# Reading an Interface One Variant at a Time: A Minibinder on a Phage Terminase Small Subunit

The target is a P27 family phage terminase small subunit from Hyphomicrobiales; such subunits help phages recognise their DNA for packaging. The binder is a 94-residue helical minibinder.

Target sequence: MPERRLWVSILRENAIEGEAALSLLKSTLESHQRARLCREQVDNEGSTYLDRFEQPKPHPLLAAERDARASFLAGMRALKLDMVGDER

Starting binder sequence: SELEDLIRLVEDPDPAGLAAFADGLRARIAAGDDALDEILRELNEQARSGDEESIEEALTVLGVLRSVLPDEQFAAERRRLEALRERYRRRRAQ

The predicted pose of the binder on its target:
């Protein structure tokens, strides 16, 4: 699972201390997984469908994907992991 | 062993368990216990006696120990394991 590898990589490169920060990291990566799975399902099913009146409607998981991605990015910012650098 | 316990906490992520392990380790270090030194010795032995996967696991565990190691020691330990990994990769490529 790519989220497990990301969890390991982040812990390897960063000093994440305390239950609150570790729980936030776990929640952040769960949001990453949710966004990835939503994207995969949308890719498999198409981004629109026709309702009973033959009107195109967006796939419900598009909004879920957007929300999960926003949550992932917010978690990354809160943990200060959105800054690319040589952190040793 | 304590190394095996730490590996389990990392691989089946347990934020509460990891936090408790780190807090306990810091308290033991403050009390003069050699627990960190023992973990590091065991870690390096695992990396030296194993395959590339063992070295990668050791690097992961070292990363988790980042919060309880002085910056210079962490960097030195990481460089050692990375050099070991590079030597292993070169030997396999030959």
């Amino acid at each position: 699972m790519p989220e497990r590898r990301l969890w390991v990589s982040i812990l390897r490169e960063n000093a994440i201390e305390g239950e609150a920060a570790l729980s936030l990291l776990k929640s952040t990566l769960e949001s990453h997984q949710r966004a990835r799975l939503c994207r995969e399902q949308v890719d498999n099913e198409g981004s629109t469908y026709l309702d009973r009146f033959e009107q195109p409607k967006p796939h419900p998981l598009l909004a879920a994907e957007r929300d999960a991605r926003a949550s992932f990015l917010a978690g990354m910012r809160a943990l200060k992991l959105d800054m690319v650098g040589d952190e040793r | 062993s304590e190394l095996e316990d730490l590996i389990r906490l990392v691989e089946d992520p347990d934020p509460a368990g990891l936090a408790a392990f780190a807090d306990g380790l810091r308290a033991r270090i403050a009390a003069g216990d050699d627990a960190l030194d023992e973990i590091l010795r065991e870690l390096n032995e695992q990396a030296r006696s194993g395959d590339e996967e063992s070295i990668e696991e050791a690097l992961t565990v070292l990363g988790v120990l980042r919060s309880v190691l002085p910056d210079e020691q962490f960097a030195a330990e990481r460089r050692r394991l990375e050099a070991l990994r590079e030597r292993y990769r070169r030997r396999r490529a030959q």

Every structure and every binding change here is computed by a model that judges predicted interfaces; nothing is measured.

In the starting design, three parts of the binder face the target. The end of helix 1 offers backbone hydrogen bonds, V10 to the target's W7 and E11 to its R4. The loop residue P13 and helix 2 follow: P13 and L18 lie against W7, P15 covers L22, S23 and K26, and R26 forms a salt bridge with E17. Helix 4 supplies the longest stretch, with E56 in a salt bridge to R12, L59 and T60 beside the same arginine, V64 against L11, R66 by A15 and S67 by E17. On helix 5, R78 pairs with E13. The target thus shows greasy patches ringed by charges of both signs.

Each variant is built on the current lead and replaces it only if predicted to bind better.

1. Problem: Is R66→E/S67→E a gain-of-affinity substitution? Solution: No, it reduces predicted affinity by a large margin, and the lead stays as it was. Both positions are on helix 4, where R66 rests against the target's A15 and S67 against its E17. With two glutamates there, the model finds no dependable placement, so no new contacts can be read. A likely reason is charge: E67 would put a negative side chain beside the negative E17.

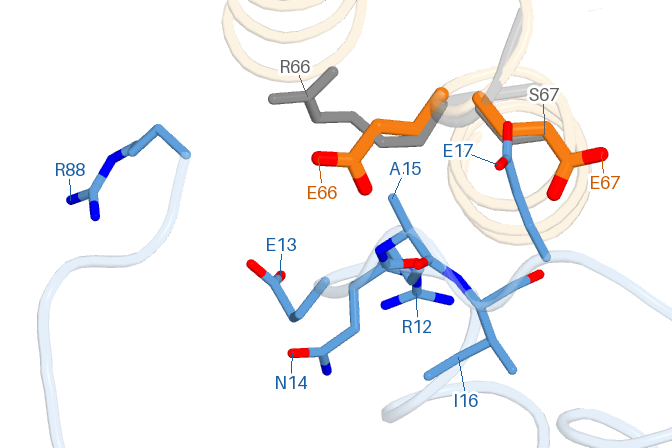
R66→E/S67→E on the earlier design's pose, with the old side chains gray, the new ones orange and target residues including A15 and E17 blue. Here and below, any dashes link polar atoms that lie close in one sampled model; the text counts only contacts that most of the models share.

2. Problem: Categorise E56→M/G63→N: affinity-enhancing, affinity-reducing or affinity-neutral. Solution: Affinity-enhancing, by prediction, and both helix 4 replacements are carried forward. E56 gives up its salt bridge with R12, and M56 lies along that arginine instead. G63 only grazes the target, whereas the side chain of N63 hydrogen-bonds to the backbone of L11 and N14 and touches R12. Elsewhere, R78 loses its salt bridge with E13. The new polar side chain probably helps by meeting exposed backbone, though the pair is tested only together.

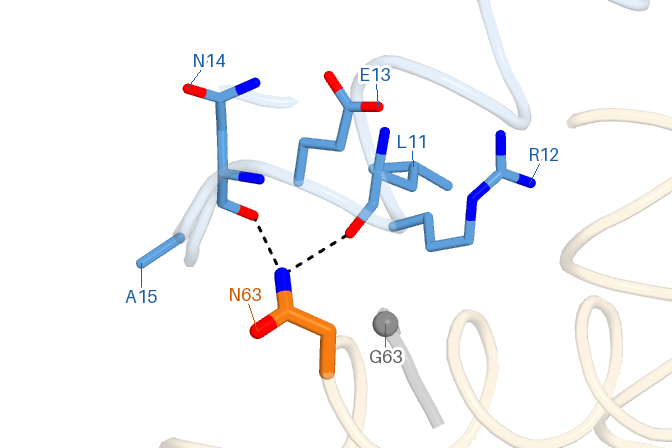
G63→N beside target residues L11, R12 and N14.

3. Problem: True or false: compared with the current lead, V10→A/E11→I/R66→K changes binding to the target very little. Solution: False; predicted binding deteriorates greatly, and the lead is kept. V10 and E11, at the end of helix 1, hydrogen-bond through their backbones to W7 and R4, while R66 on helix 4 now just brushes A15. The variant gets no trustworthy pose. Since new side chains do not remove those backbone groups, the contacts do not explain the size of the loss or single out a replacement.

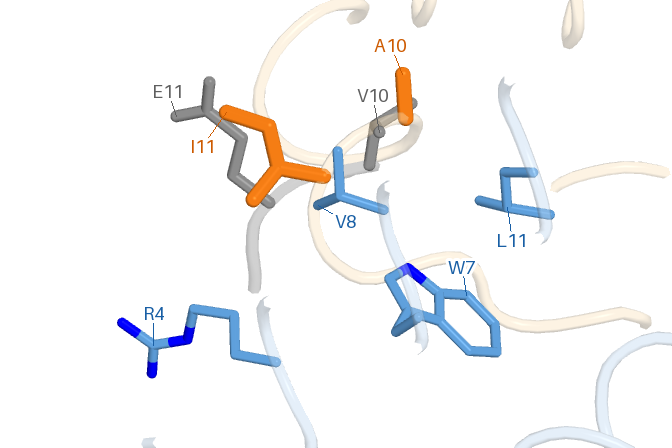
V10→A and E11→I on the earlier design's pose, near target residues R4 and W7.

4. Problem: Does T60→I/R66→K/S67→T make the binder–target association less stable? Solution: Yes, the association is predicted to be much less stable, so the lead is unchanged. All three positions are on helix 4. T60 nestles among the target's V8, L11 and R12, R66 skims A15, and S67 sits by E17. None of the new side chains can be placed reliably. Isoleucine is bulkier than threonine and may crowd that snug spot, but the other two replacements could share the blame.

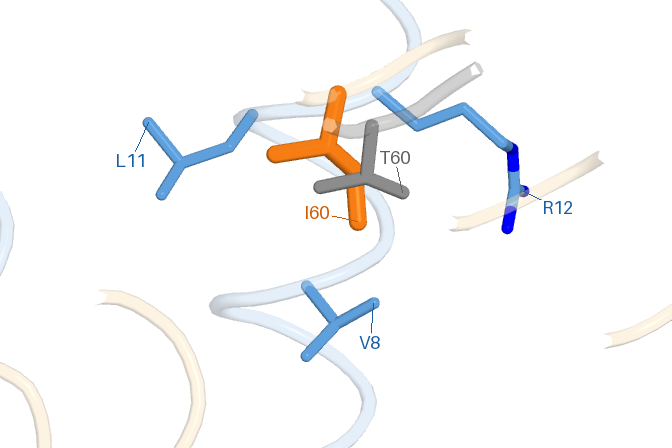
T60→I near target residues V8, L11 and R12.

5. Problem: Explain what M56→L/V64→Y does to the binding of the binder. Solution: It impairs predicted binding severely, and the lead stands. On helix 4, M56 lies along R12 and V64 fits against L11. The model cannot settle where L56 and Y64 go. Tyrosine is far larger than valine, so a clash near L11 is a reasonable suspicion; the change from methionine to leucine is milder, but it is not tested separately.

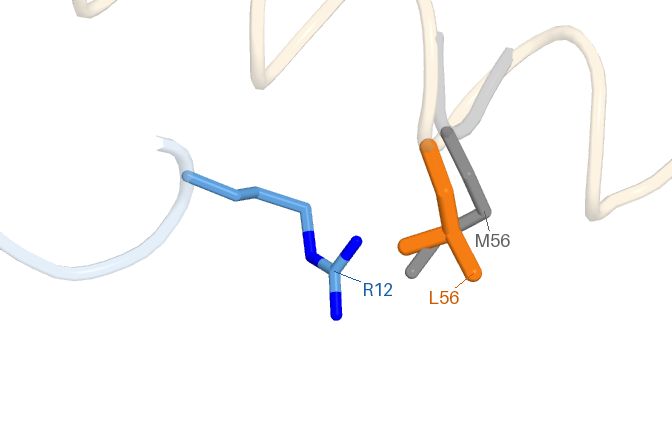
M56→L beside target residue R12.

6. Problem: Frankly, is A16→S/L18→K bad news for binding? Solution: Yes, predicted binding suffers badly, and the lead is retained. Both residues are on helix 2. A16 makes only light contact with the target's E19, while L18 rests against L22. No believable arrangement emerges for S16 or K18. The probable weakness is K18, which sets a charged side chain where a greasy one had met a leucine.

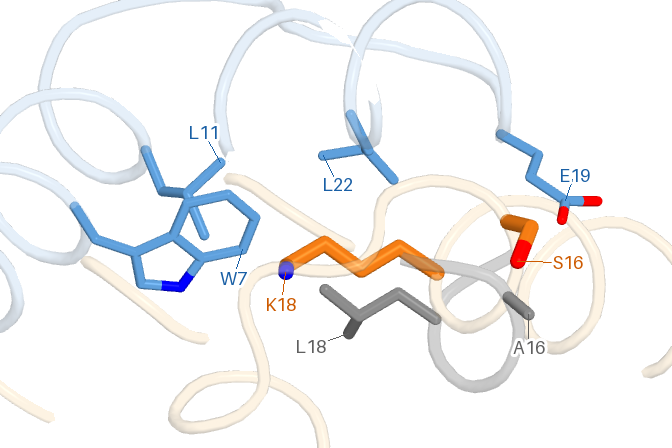
A16→S and L18→K on the earlier design's pose, near target residues E19 and L22.

7. Problem: Is V10→S/A16→Y a gain-of-affinity substitution? Solution: No, predicted affinity drops heavily, and the lead remains. V10 on helix 1 reaches W7 through its backbone, and A16 on helix 2 sits lightly near E19. The interface of the variant is left unresolved. Tyrosine is much bulkier than alanine and may push helix 2 away from the target, although V10→S cannot be cleared of blame.

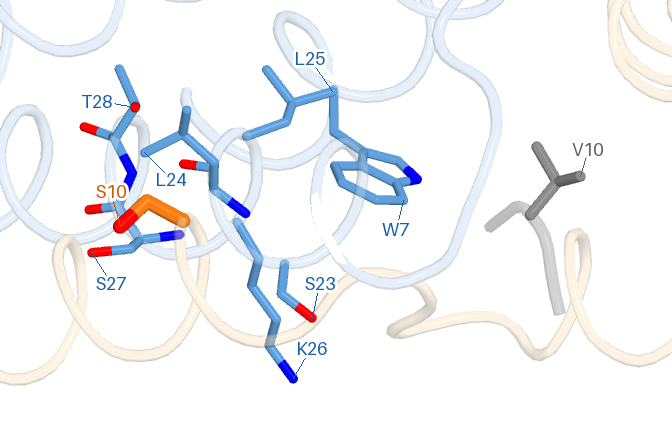
V10→S on the earlier design's pose, near target residues W7 and K26.

8. Problem: Categorise E11→R/P13→L/L59→W: affinity-enhancing, affinity-reducing or affinity-neutral. Solution: Affinity-reducing, and strongly so by prediction; the lead holds. E11 bonds to R4 through its backbone, P13 in the loop covers W7, and L59 on helix 4 lies by R12. The new residues have no contacts that can be trusted. R11 would bring a positive charge near the positive R4, which probably hurts, but three replacements at once leave the cause open.

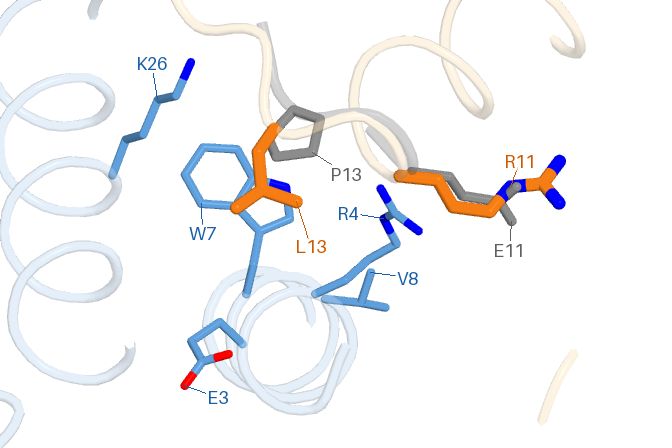
E11→R and P13→L near target residues R4 and W7.

9. Problem: True or false: compared with the current lead, P13→R/N63→H changes binding very little. Solution: False; binding is predicted to deteriorate, and the lead stays. This time the contacts are readable. R13 still covers W7 and gains a backbone hydrogen bond to K26, but its charge lies close to the like-charged R4. On helix 4, H63 hydrogen-bonds to the backbone of R12, in place of N63's bonds to that of L11 and N14. Repulsion between R13 and R4 is one plausible cost.

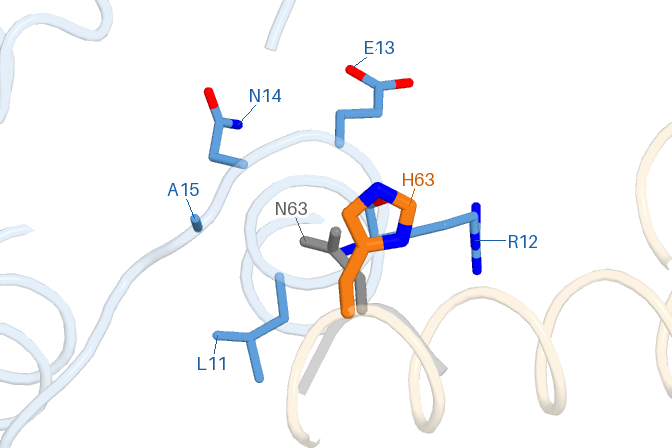
N63→H beside target residues L11, R12 and N14.

10. Problem: Does P13→G/P15→A/S67→E make the association less stable? Solution: Yes, much less stable according to the model, and the lead is kept. P13 covers W7, P15 at the start of helix 2 covers L22, S23 and K26, and S67 on helix 4 meets E17. The variant's contacts cannot be read with any confidence. Glycine has no side chain to lay against W7, a likely loss, but the other two replacements also disturb contact points.

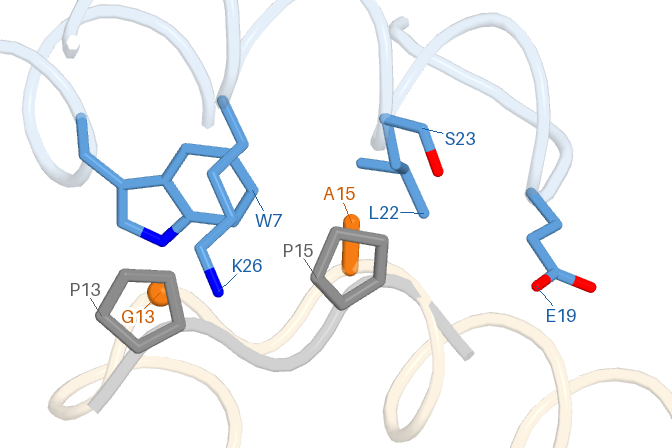
P13→G and P15→A on the earlier design's pose, near target residues W7, L22 and K26.

11. Problem: Explain what E11→A/E77→N does to the binding of the binder. Solution: It enhances predicted binding, and both replacements join the lead. On helix 1, A11 keeps the backbone hydrogen bond to R4, so that contact does not depend on glutamate's side chain. On helix 5, position 77 has no lasting contact with the target before or after. P13 additionally comes to rest against K26. These small shifts do not fully account for the gain.

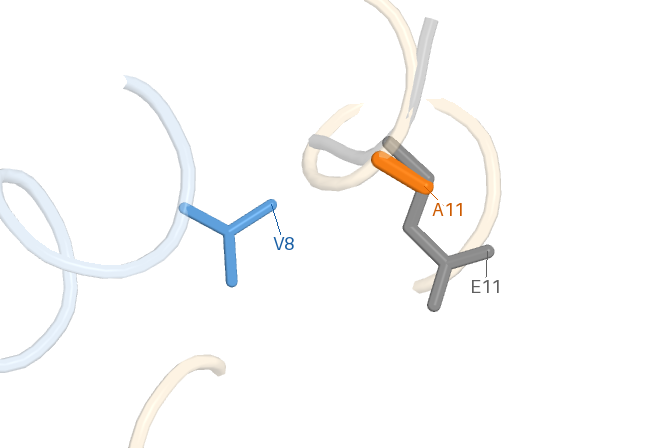
E11→A near target residue V8.

12. Problem: Bluntly, is A11→V/P15→T/L59→F bad news for binding? Solution: Yes, predicted binding falls steeply, and the lead is untouched. A11 holds R4 through its backbone, P15 covers L22, S23 and K26, and L59 on helix 4 lies against R12. The model loses track of all three contacts. Threonine is more polar than proline and may suit the L22 side of the patch less well, yet nothing separates its effect from the others.

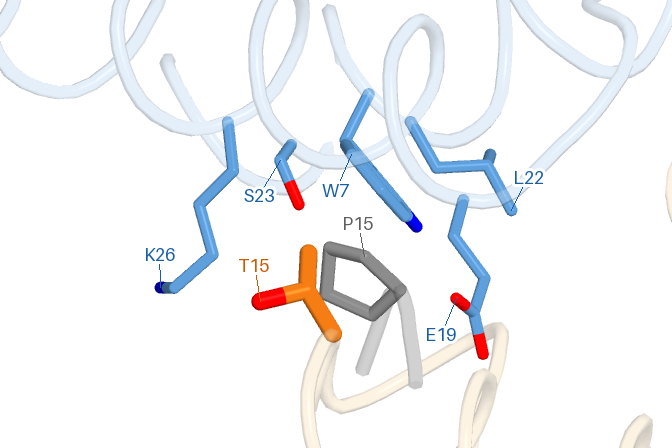
P15→T near target residues L22, S23 and K26.

13. Problem: Is P13→G/S67→E a gain-of-affinity substitution? Solution: No, it sharply reduces predicted affinity, and the lead persists. P13 now spans W7 and K26, while S67 still faces E17. Again there is no reliable pose. This repeats two replacements from paragraph 10 without P15→A, so a large loss does not require that third change. Lost cover over W7 and negative charge beside E17 both remain plausible causes.

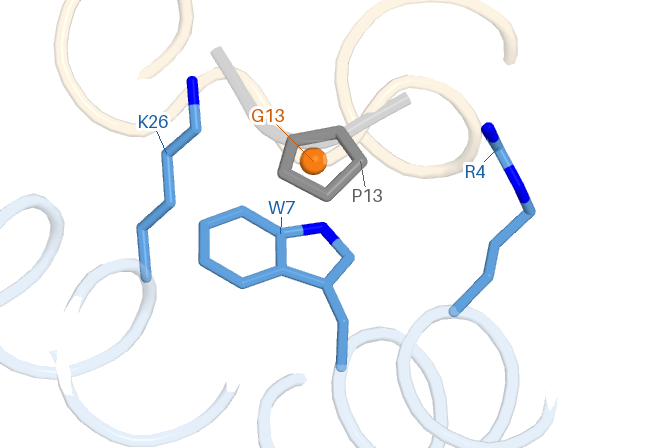
P13→G on the earlier design's pose, near target residues R4, W7 and K26.

14. Problem: Categorise P15→E/A19→I: affinity-enhancing, affinity-reducing or affinity-neutral. Solution: Affinity-reducing, with a large predicted loss; the lead continues. Both sit on helix 2, with P15 over L22, S23 and K26, and A19 against E19. Neither E15 nor I19 can be positioned confidently. A charged glutamate is probably a poor partner for L22, even with K26 nearby, though the bulkier I19 may contribute too.

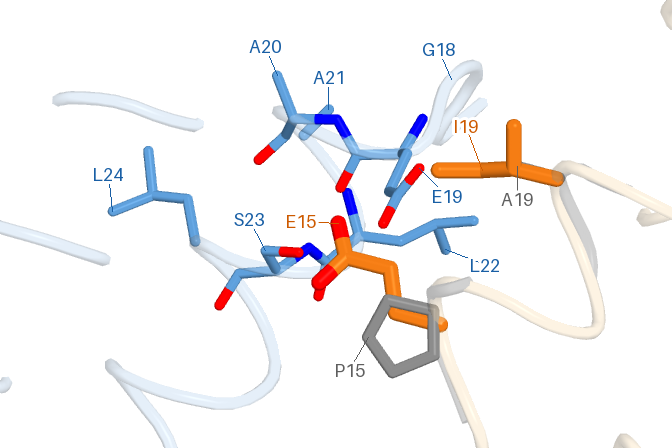
P15→E and A19→I on the earlier design's pose, near target residues E19, L22 and S23.

15. Problem: True or false: compared with the current lead, P15→A/L18→I changes binding very little. Solution: False; predicted binding deteriorates, and the lead stays. A15 still touches L22 and S23 but no longer K26, while I18 keeps its contact with L22. Farther off, D12 gains a backbone hydrogen bond to W7, but V64 loses L11 and N63 loses its bond to the backbone of N14. The smaller alanine probably covers the patch less fully.

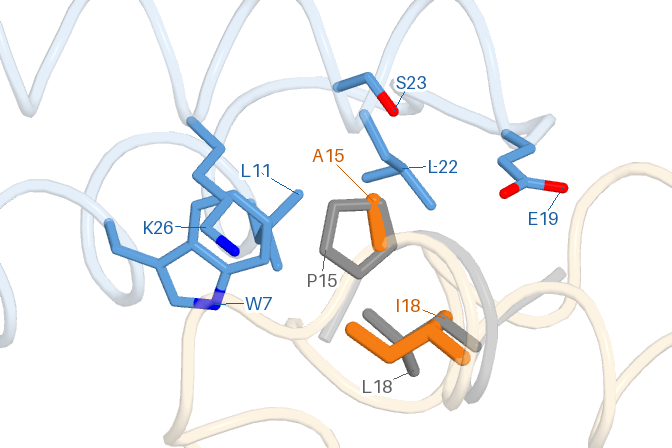
P15→A and L18→I near target residues L22, S23 and K26.

16. Problem: Does D12→Q/T60→V make the association less stable? Solution: No, the association is predicted to become more stable, and both replacements are carried forward. On helix 1, D12 gives up a salt bridge with R4, and Q12 makes a backbone hydrogen bond to W7. On helix 4, V60 keeps R12 but not L11. P15 also reaches W7, and N63 touches N14 and A15, while V64 leaves L11. With gains and losses mixed, the contacts do not show which replacement matters.

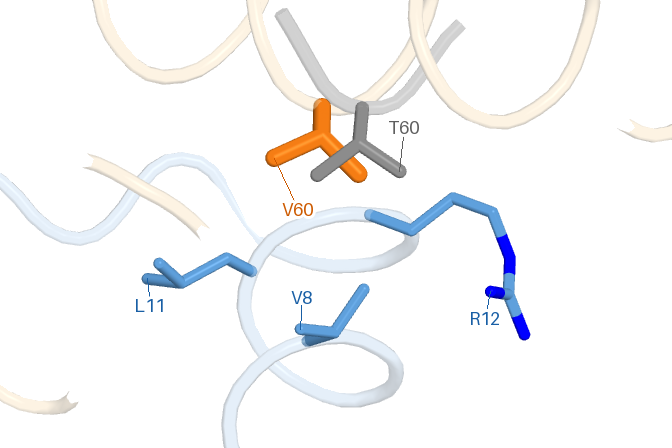
T60→V near target residues V8, L11 and R12.

17. Problem: Explain what A19→W/V60→T does to the binding of the binder. Solution: It impairs predicted binding, and the lead, with A19 and V60, remains. On helix 2, W19 meets only E19, just as alanine does. On helix 4, T60 recovers L11 alongside R12. The large tryptophan thus gains no new partner, and its bulk may carry a cost, but the pair does not isolate it.

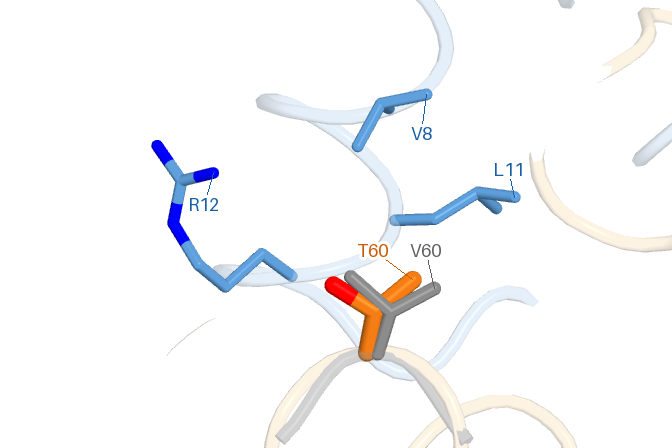
V60→T near target residues L11 and R12.

18. Problem: Honestly, is P13→M/A22→I/V60→T bad news for binding? Solution: No, good news: predicted binding rises, and all three replacements enter the lead. In the loop, M13 spreads over R4, W7 and L29 and adds a backbone hydrogen bond to K26. I22 on helix 2 has no steady contact, and T60 hydrogen-bonds to R12. A11 regains R4 and V64 regains L11, while Q12 and P15 leave W7 and L18 leaves L22. Methionine's long, nonpolar side chain plausibly explains the wider reach. V60→T also appears in paragraph 17, so threonine there does not decide the result by itself.

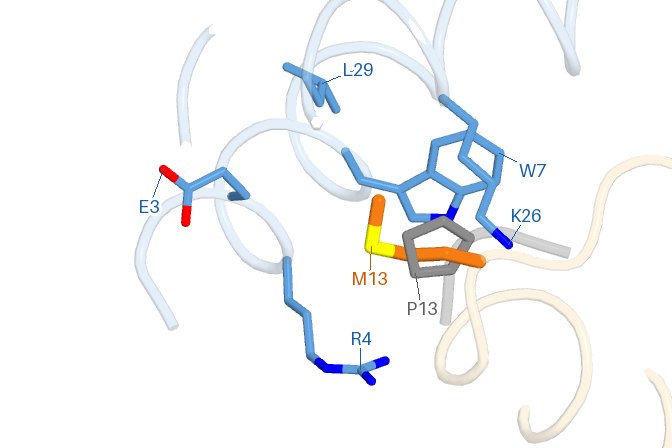
P13→M near target residues R4, W7, K26 and L29.

19. Problem: Is P15→I/S67→N a gain-of-affinity substitution? Solution: No, predicted affinity falls by a large margin, and the lead is kept. I15 touches W7, E19, L22 and K26 but drops S23, and N67 still meets E17. Around them, M13 gains K26 but loses R4 and L29, and T60 gives up its hydrogen bond to R12. The bulkier isoleucine may disturb its neighbours, so that more contacts at one position do not mean a better interface overall.

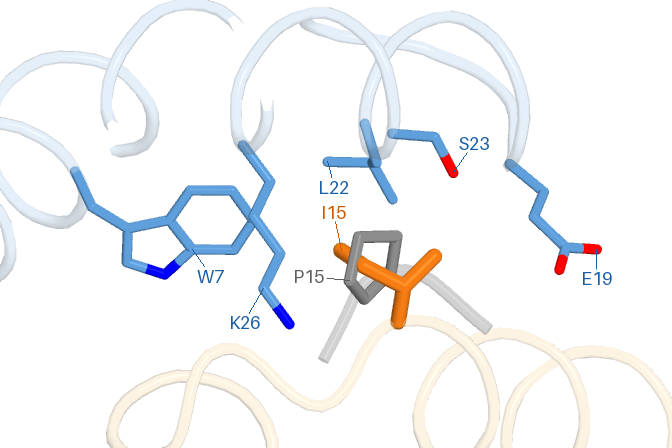
P15→I near target residues W7, E19, L22 and K26.

The overall best is the design from paragraph 18, predicted to bind far better than the starting design, with a confidently modelled interface. It differs from the start by E11→A, D12→Q, P13→M, A22→I, E56→M, G63→N and E77→N; position 60 is threonine again.

Final binder sequence: SELEDLIRLVAQMDPAGLAAFIDGLRARIAAGDDALDEILRELNEQARSGDEESIMEALTVLNVLRSVLPDEQFAANRRRLEALRERYRRRRAQ

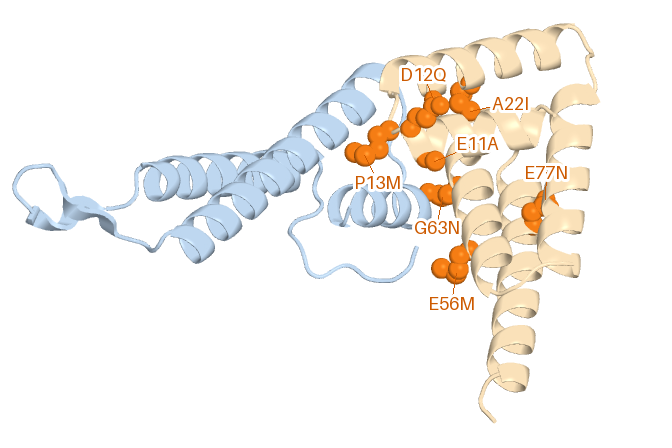
The whole final complex, with the target pale blue, the binder pale orange and the side chains that differ from the start as orange spheres.

What this target wants from a binder

The predictions favor a binder whose helix 1 end, following loop and helix 4 work together around the target's W7, R4, L11 and R12. At positions 10 and 11 the contacts are made by backbone, and a small alanine at 11 is well tolerated. At 13, a long nonpolar methionine looks best; arginine, leucine and glycine all appear in losing variants.

On helix 2, the predictions favor compact proline at 15, since alanine, threonine, glutamate and isoleucine all sit in losing combinations. Leucine at 18 and alanine at 16 and 19 also look worth keeping.

On helix 4, methionine at 56 and leucine at 59 suit R12. Position 60 accepts threonine or valine, but bulkier isoleucine appears only in a loser. Asparagine at 63 can hydrogen-bond to target backbone, and valine at 64 fits L11. Keeping R66 and S67 is the safer choice: every variant that changes either one loses, and glutamate at 67 fails in three combinations, consistent with repulsion from E17.

Avoid, then, extra negative charge near E17, extra positive charge near R4, and bulk in the snug spots on helices 2 and 4. Most replacements were tried in company, so these are leanings rather than proofs, and whether any of the designs truly binds is unknown.